Designing a nanobody against a Rickettsia AsnC/Lrp ligand binding domain protein

Target sequence: MKKKENEQIYKTAFQGLSYIVIRFKKIDFDIILPFIKKFINLDKSCVHIYTDSFLVNIAIMIPELREKVIPFLKKTKSPYLKEIQALNH

Starting nanobody (VHH): QVQLVESGGGLVQAGDSLRLSCAASGRTSSLQRMGWFRQAPGKERERVASIVLSSGTTDYADSVKGRFTISRDNAKRTLYLQMNTLKPEDTAVYYCAALDVFLNDYWGQGTQVTVSS

Here is the predicted structure of the unmutated complex.
Amino acid sequence: MKKKENEQIYKTAFQGLSYIVIRFKKIDFDIILPFIKKFINLDKSCVHIYTDSFLVNIAIMIPELREKVIPFLKKTKSPYLKEIQALNH
Amino acid sequence: QVQLVESGGGLVQAGDSLRLSCAASGRTSSLQRMGWFRQAPGKERERVASIVLSSGTTDYADSVKGRFTISRDNAKRTLYLQMNTLKPEDTAVYYCAALDVFLNDYWGQGTQVTVSS
Repeated sequence: MKKKENEQIYKTAFQGLSYIVIRFKKIDFDIILPFIKKFINLDKSCVHIYTDSFLVNIAIMIPELREKVIPFLKKTKSPYLKEIQALNH
Repeated sequence: QVQLVESGGGLVQAGDSLRLSCAASGRTSSLQRMGWFRQAPGKERERVASIVLSSGTTDYADSVKGRFTISRDNAKRTLYLQMNTLKPEDTAVYYCAALDVFLNDYWGQGTQVTVSS
């Protein structure tokens, strides 16, 4: 019950944040960092995918944050990691 | 907005092969990832395989590595799962899933795969 409700809240939050990143190409990384750290280690299939996809959106859309995001993509074992690293040369 | 329809499930014997198909229609241009999930009776839904649509990079659950292959046909907007060396523990309902860039997810209705010993 609580686990399922928390998962829906995480999904909605990541959806909203990803819309902001894609639409405005800006985000205050220091403000969202505690949120990222809280959820990045959760061993849930849905939360893991949404966390990874949100980080990928940041790395693609906001080049100045790319180096800050890469360590987290390593933790998620992101299938985008090589593609994102290639954007840095 | 995106519709996913699975096909190709059935009853087979251990050691057999089976290919699942997933036809995608609708607003598919914004899709970021696709994949296959499965759910056996009394168990949680688990990821089987996924593919990144931009690069073709694939990922597999440990339980299916070397036996299952995910692929897609971009022209027909179809995702495939080739399942070789099937085992009774592969018995489940298999779901096609997709995720768009805004993190909306889409799911098919599922197709039953039953592997008898």

The target is an AsnC/Lrp ligand binding domain-containing transcription regulator from Rickettsia, possibly just one domain of it. The site is mostly helical, taking in target residues K11 to I22, C46 to I60, Y80 and E83, with loop residues such as D43, K44 and P79. Numbering is sequential along each chain, not by an antibody scheme. All structures and binding effects here are model predictions, and experiments might disagree. Each round mutates the working design, meaning the best nanobody so far.

Round 1. The mutations are Q32G+S54M+L99Q. Binder Q32 (CDR1) hydrogen bonds to target S53 and, through backbone, to Y80, which it also lies against. Binder S54 (CDR2) hydrogen bonds to target E83, and L99 (CDR3) rests on target Y50. With these changes, predicted association seems to deteriorate sharply. No reliable binding mode emerges. Removing hydrogen bonding side chains while making a nonpolar contact polar could explain it, but the blame cannot be divided.

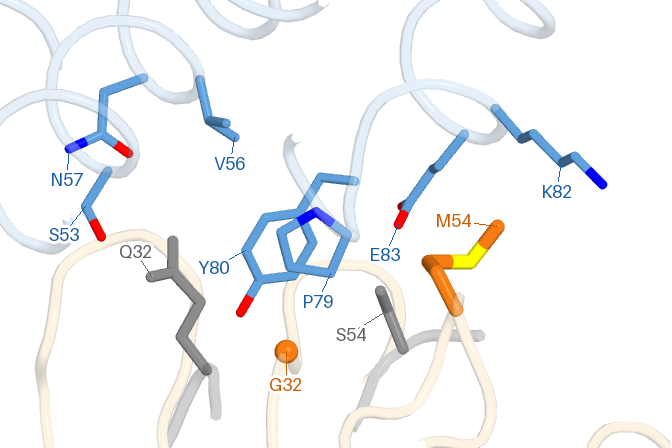
Q32G and S54M near target S53, Y80 and E83, with old side chains gray, new ones orange and target residues blue. Dashes in these pictures mark polar contacts in a single prediction; a bond that most other predictions lack is treated as absent in the text.

Round 2. R33H changes a CDR1 arginine that forms a salt bridge with target D52, hydrogen bonds to S53 and leans on Y80. Engineered into the working design, it loosens modelled binding. Histidine contacts and hydrogen bonds to Y80 but loses D52 and S53, probably because it is shorter and mostly uncharged.

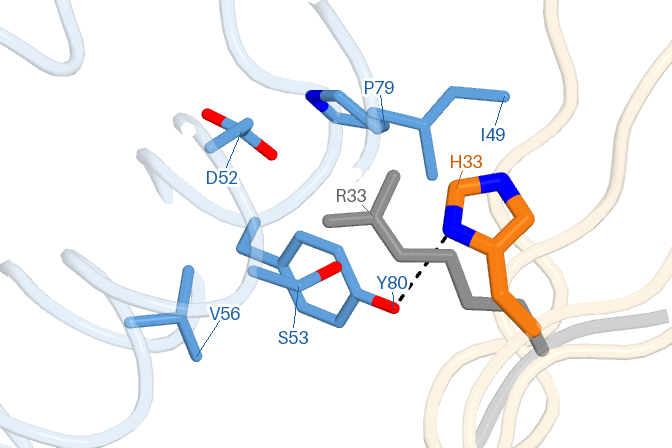
R33H with target D52, S53 and Y80.

Round 3. L99N+F102W+L103F falls entirely in CDR3. L99 touches target Y50, and F102 sits against target Y19 and I22. L103 nestles among target F14, Q15, S18, Y50 and S53, with a backbone hydrogen bond to Q15. The combination is expected to weaken binding greatly. The nanobody has no dependable placement. Larger rings may crowd the helices, or asparagine may suit Y50 poorly.

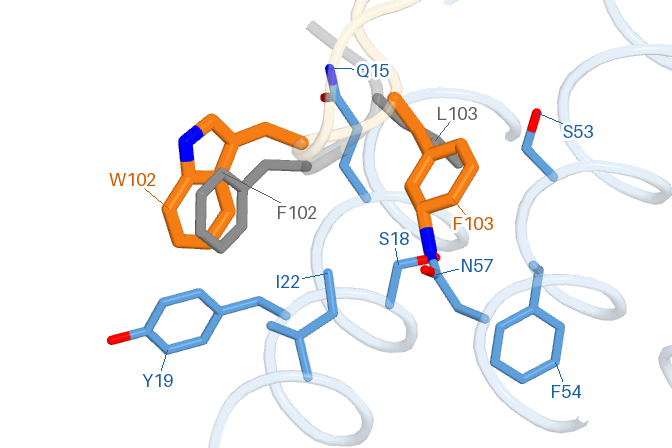
L103F and F102W with target Q15, S18, Y19 and I22.

Round 4. V101R replaces a CDR3 valine that touches target I22 and makes a backbone hydrogen bond to N57. With V101R, predicted association seems to improve, so it is carried forward. Arginine keeps the same contacts. Elsewhere, binder R33 reaches target P79 and framework F37 and R45 reach target C46, while binder Q32 loses its hold on S53 and Y80. The gain may come from a small shift of the whole nanobody, since the local contacts do not explain it.

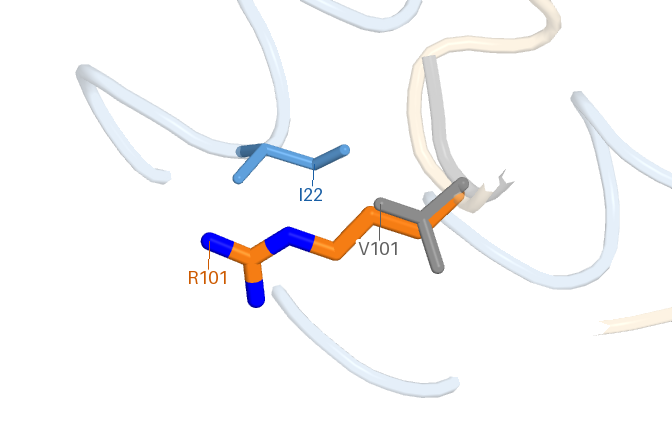
V101R beside target I22.

Round 5. Next is S54E+F102Q+L103Y. Binder S54 now only grazes target E83, F102 still covers Y19 and I22, and L103's pocket also includes target F54. Together, these mutations greatly loosen modelled binding. No trustworthy complex results. Glutamate may repel E83, glutamine gives up an aromatic surface, and tyrosine may fit the pocket badly, though none is tested alone here.

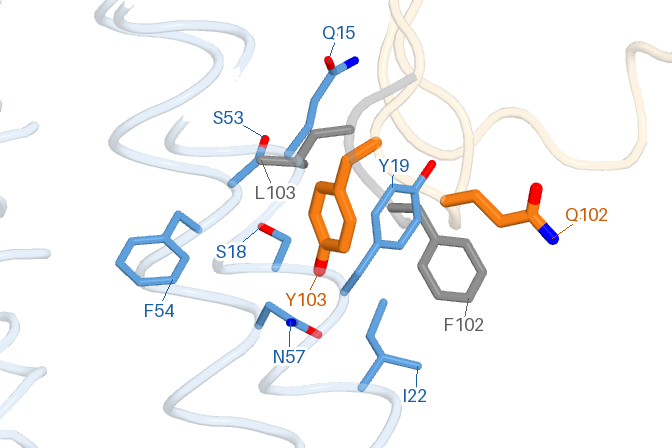
L103Y and F102Q with target Q15, S18, Y19, I22 and F54.

Round 6. R101P swaps out the arginine that touches target I22 and bonds through backbone to N57. It is expected to leave binding about as is, and the working design keeps R101. Proline retains the N57 bond and loses I22, while framework R47 gains contact with target H48. This suggests that neither the charge at 101 nor its I22 contact is essential.

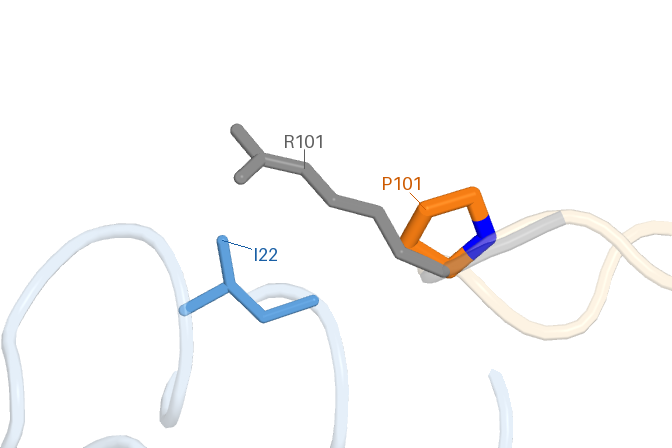
R101P beside target I22.

Round 7. R101Y alters the same arginine, with its I22 contact and N57 bond. With tyrosine here, predicted association seems to deteriorate badly. The N57 bond survives and binder Q32 regains S53 and Y80, but binder R33 leaves target I49 and P79, and R45 leaves C46. Tyrosine also loses I22, but so did proline, so a likelier cause is the bulky ring shifting how the nanobody sits.

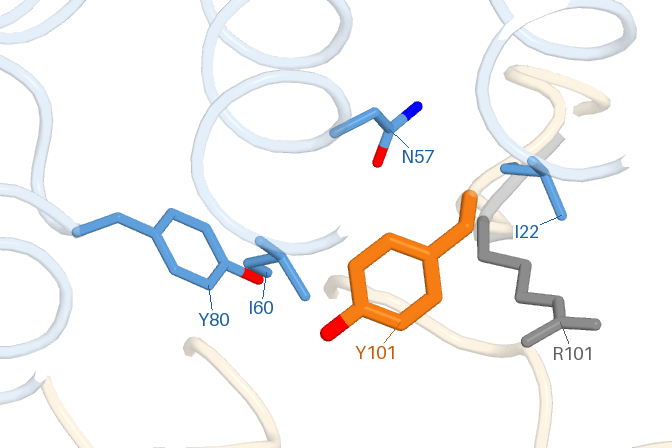
R101Y with target I22, N57, I60 and Y80.

Round 8. L99W enlarges the leucine resting on target Y50. Introduced into the working design, it tightens modelled binding and is kept. Tryptophan spans target I49 and Y50 and hydrogen bonds to Y50, while framework R47 settles against target H48 and I49 and hydrogen bonds to H48. The indole probably suits this patch because it offers both a broad nonpolar face and an NH donor.

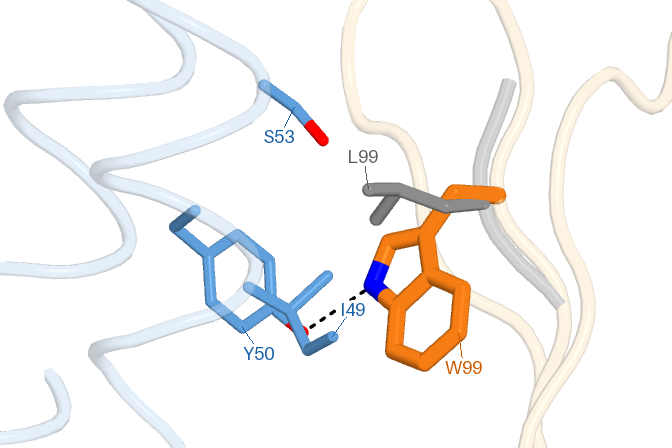
L99W with target I49, Y50 and S53.

Round 9. L103Y on its own replaces the leucine enclosed by target F14, Q15, S18, Y50, S53 and F54. It is expected to weaken binding substantially. Only the backbone bond to Q15 remains at that position. Binder R33 also loses its bond to S53, R47 its salt bridge with target D43, and R101 its contact with I22. The pocket seems shaped for leucine rather than a long, polar-tipped ring.

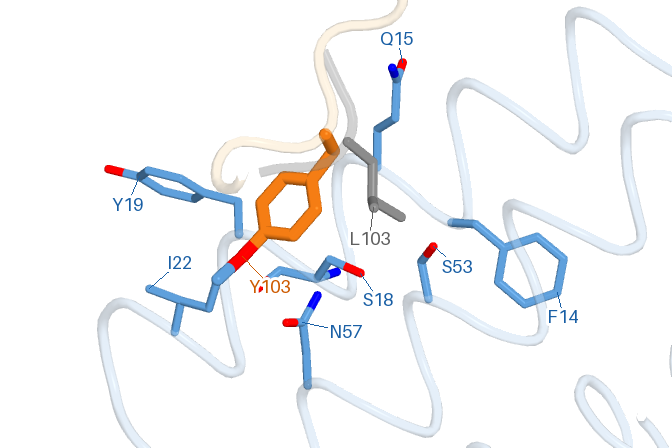
L103Y with target F14, Q15, S18 and S53.

Round 10. The mutations are Q32R+S54R+T58F, at binder positions that only brush target Y80, E83 and P79, respectively. With this set, predicted association seems to improve, and all three are carried forward. R32 lies against Y80 and hydrogen bonds to it, to N57 and to the S53 backbone. R54 forms a salt bridge with E83, while F58 stays marginal. Binder T57 gains a bond to the P79 backbone, and D105 stops packing against Y50. The arginines' reach is a plausible explanation, but no mutation is isolated.

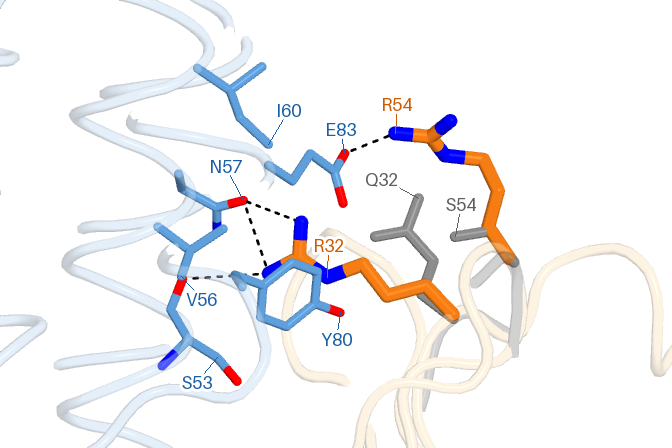
Q32R and S54R with target S53, N57, Y80 and E83.

Round 11. R33A truncates the arginine that pairs with target D52, bonds to S53 and lies along I49, P79 and Y80. In the working design, it loosens modelled binding drastically. Alanine scarcely reaches Y80, and framework R47 loses its links to target D43 and K44. R33 therefore appears to anchor more than its immediate surroundings.

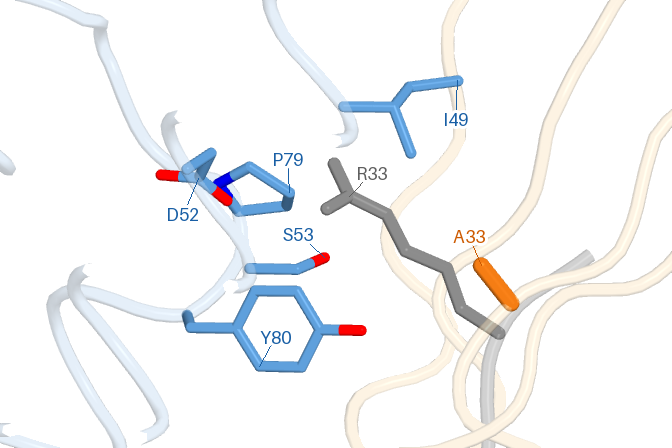
R33A with target I49, D52, S53, P79 and Y80.

Round 12. L103Y returns, now with R32, R54 and F58 present, and the leucine still in its pocket between target F14 and F54. The mutation is expected to weaken binding severely. Tyrosine keeps the Q15 backbone bond, touches I49, Y50 and S53, and hydrogen bonds to S53, but gives up F14, S18 and F54. Binder R32 loses its bonds to S53 and N57, and R33 loses I49. Even with a new salt bridge from binder E44 to target K3, the added contacts apparently cannot replace leucine's fit.

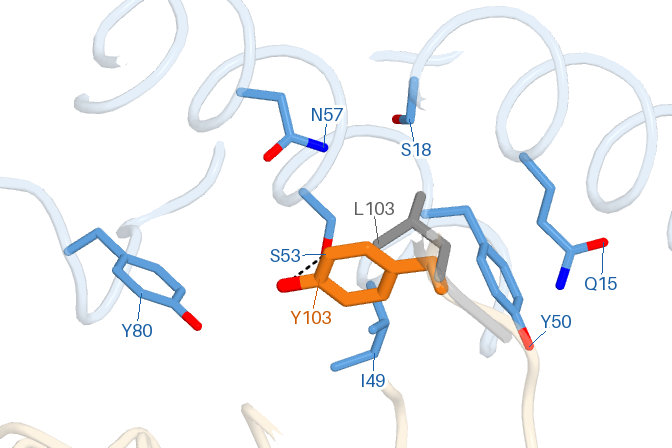
L103Y with target Q15, S18, I49, Y50 and S53.

Round 13. R32K+R54M+F102L changes the arginine bonded to target S53, N57 and Y80, the arginine paired with E83, and the phenylalanine on Y19 and I22. With these, predicted association seems to deteriorate. K32 hardly meets Y80, M54 finds no lasting partner, and L102 keeps Y19 and I22. Binder L103 also loses target F54, while the E44 salt bridge to K3 reappears. The lost arginine interactions are the likeliest cause, though F102L may contribute.

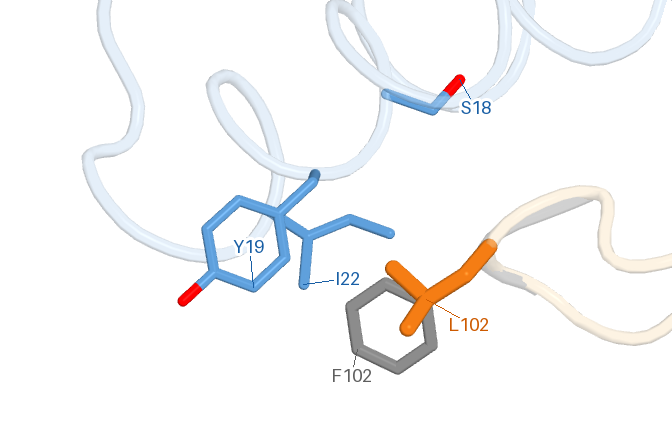
F102L with target S18, Y19 and I22.

Round 14. In R54S+S55F+N104Y, binder R54 starts out paired with target E83, while S55 skims E83 and N104 skims Q15. Built into the working design, the set loosens modelled binding. S54 hydrogen bonds to E83, F55 lies against target K82 and E83, and Y104 remains peripheral. Framework E46 loses target K44, and R47 loses its D43 salt bridge and H48 bond. The new packing may not repay these losses and the weaker link to E83.

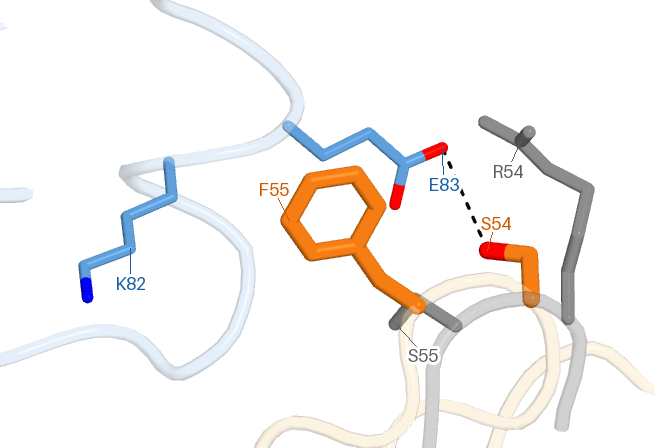
S55F and R54S with target K82 and E83.

Round 15. R33K keeps the charge of the arginine that engages target I49, D52, S53, P79 and Y80. It is expected to weaken binding greatly. Lysine makes only a glancing contact with Y80. Binder R54 gains packing against E83, but R32 loses its S53 bond and F37 leaves target C46 and I49. Charge alone seems insufficient, and arginine's flat, multi-donor guanidinium group probably matters.

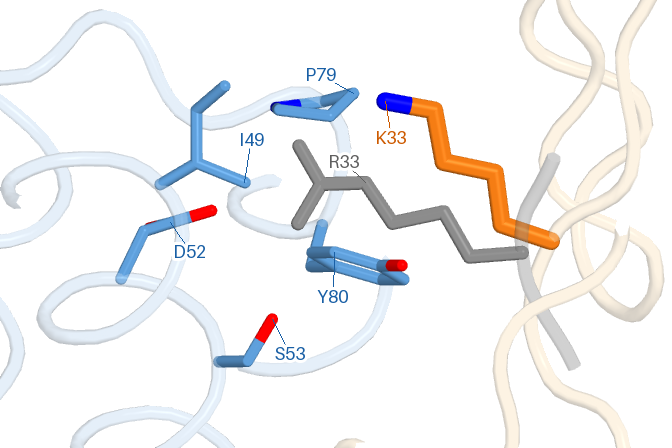
R33K with target I49, D52, S53, P79 and Y80.

Round 16. R32Y+R33V+W99L replaces both CDR1 arginines, which engage the target around D52, S53, N57 and Y80, and the tryptophan on I49 and Y50. With this combination, predicted association seems to deteriorate steeply. No credible binding mode is found. Earlier single mutations make the loss of R33 and W99 likely causes, while R32Y's share is unknown.

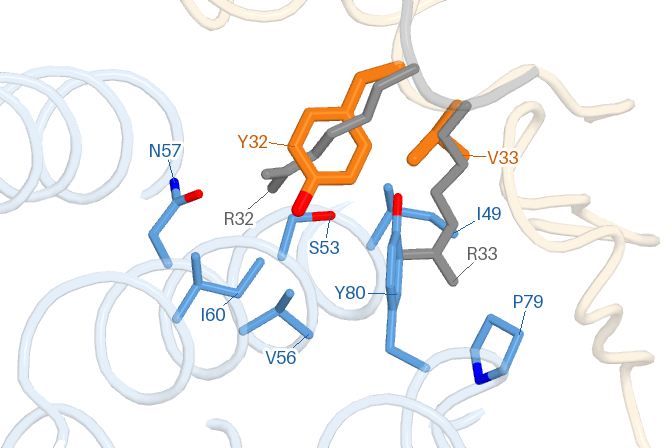
R32Y and R33V overlaid on the working design's pose, with target I49, S53, N57 and Y80.

The best design overall is the one from round 10, carrying Q32R+S54R+T58F+L99W+V101R. It is predicted to bind far better than the starting nanobody, with a confidently modelled interface.

Final sequence: QVQLVESGGGLVQAGDSLRLSCAASGRTSSLRRMGWFRQAPGKERERVASIVLRSGTFDYADSVKGRFTISRDNAKRTLYLQMNTLKPEDTAVYYCAAWDRFLNDYWGQGTQVTVSS

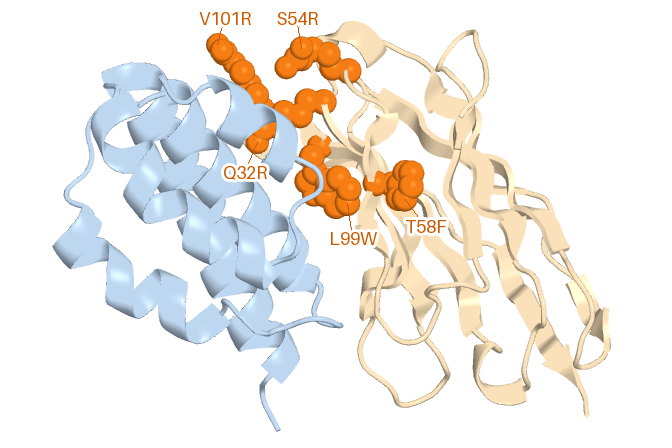
The final complex, with the target pale blue, the binder pale orange and side chains that differ from the start as orange spheres.

For this target, the predictions favor arginine at binder 33 facing target D52 and S53, leucine at 103 in the pocket around F14, S18 and F54, and tryptophan at 99 over I49 and Y50. They also favor arginines at 32 and 54, reaching N57, Y80 and E83, although those were only changed in groups. Binder 102 appears to suit a nonpolar side chain against Y19 and I22. Position 101 does best with arginine or proline. Binder D105 pairs with target K11, and framework F37, R45 and R47 extend the interface across target D43 to I49, contacts that often shift after mutations elsewhere. The changes the predictions disfavor most clearly are tyrosine at 101 or 103 and every tested replacement for R33, even lysine.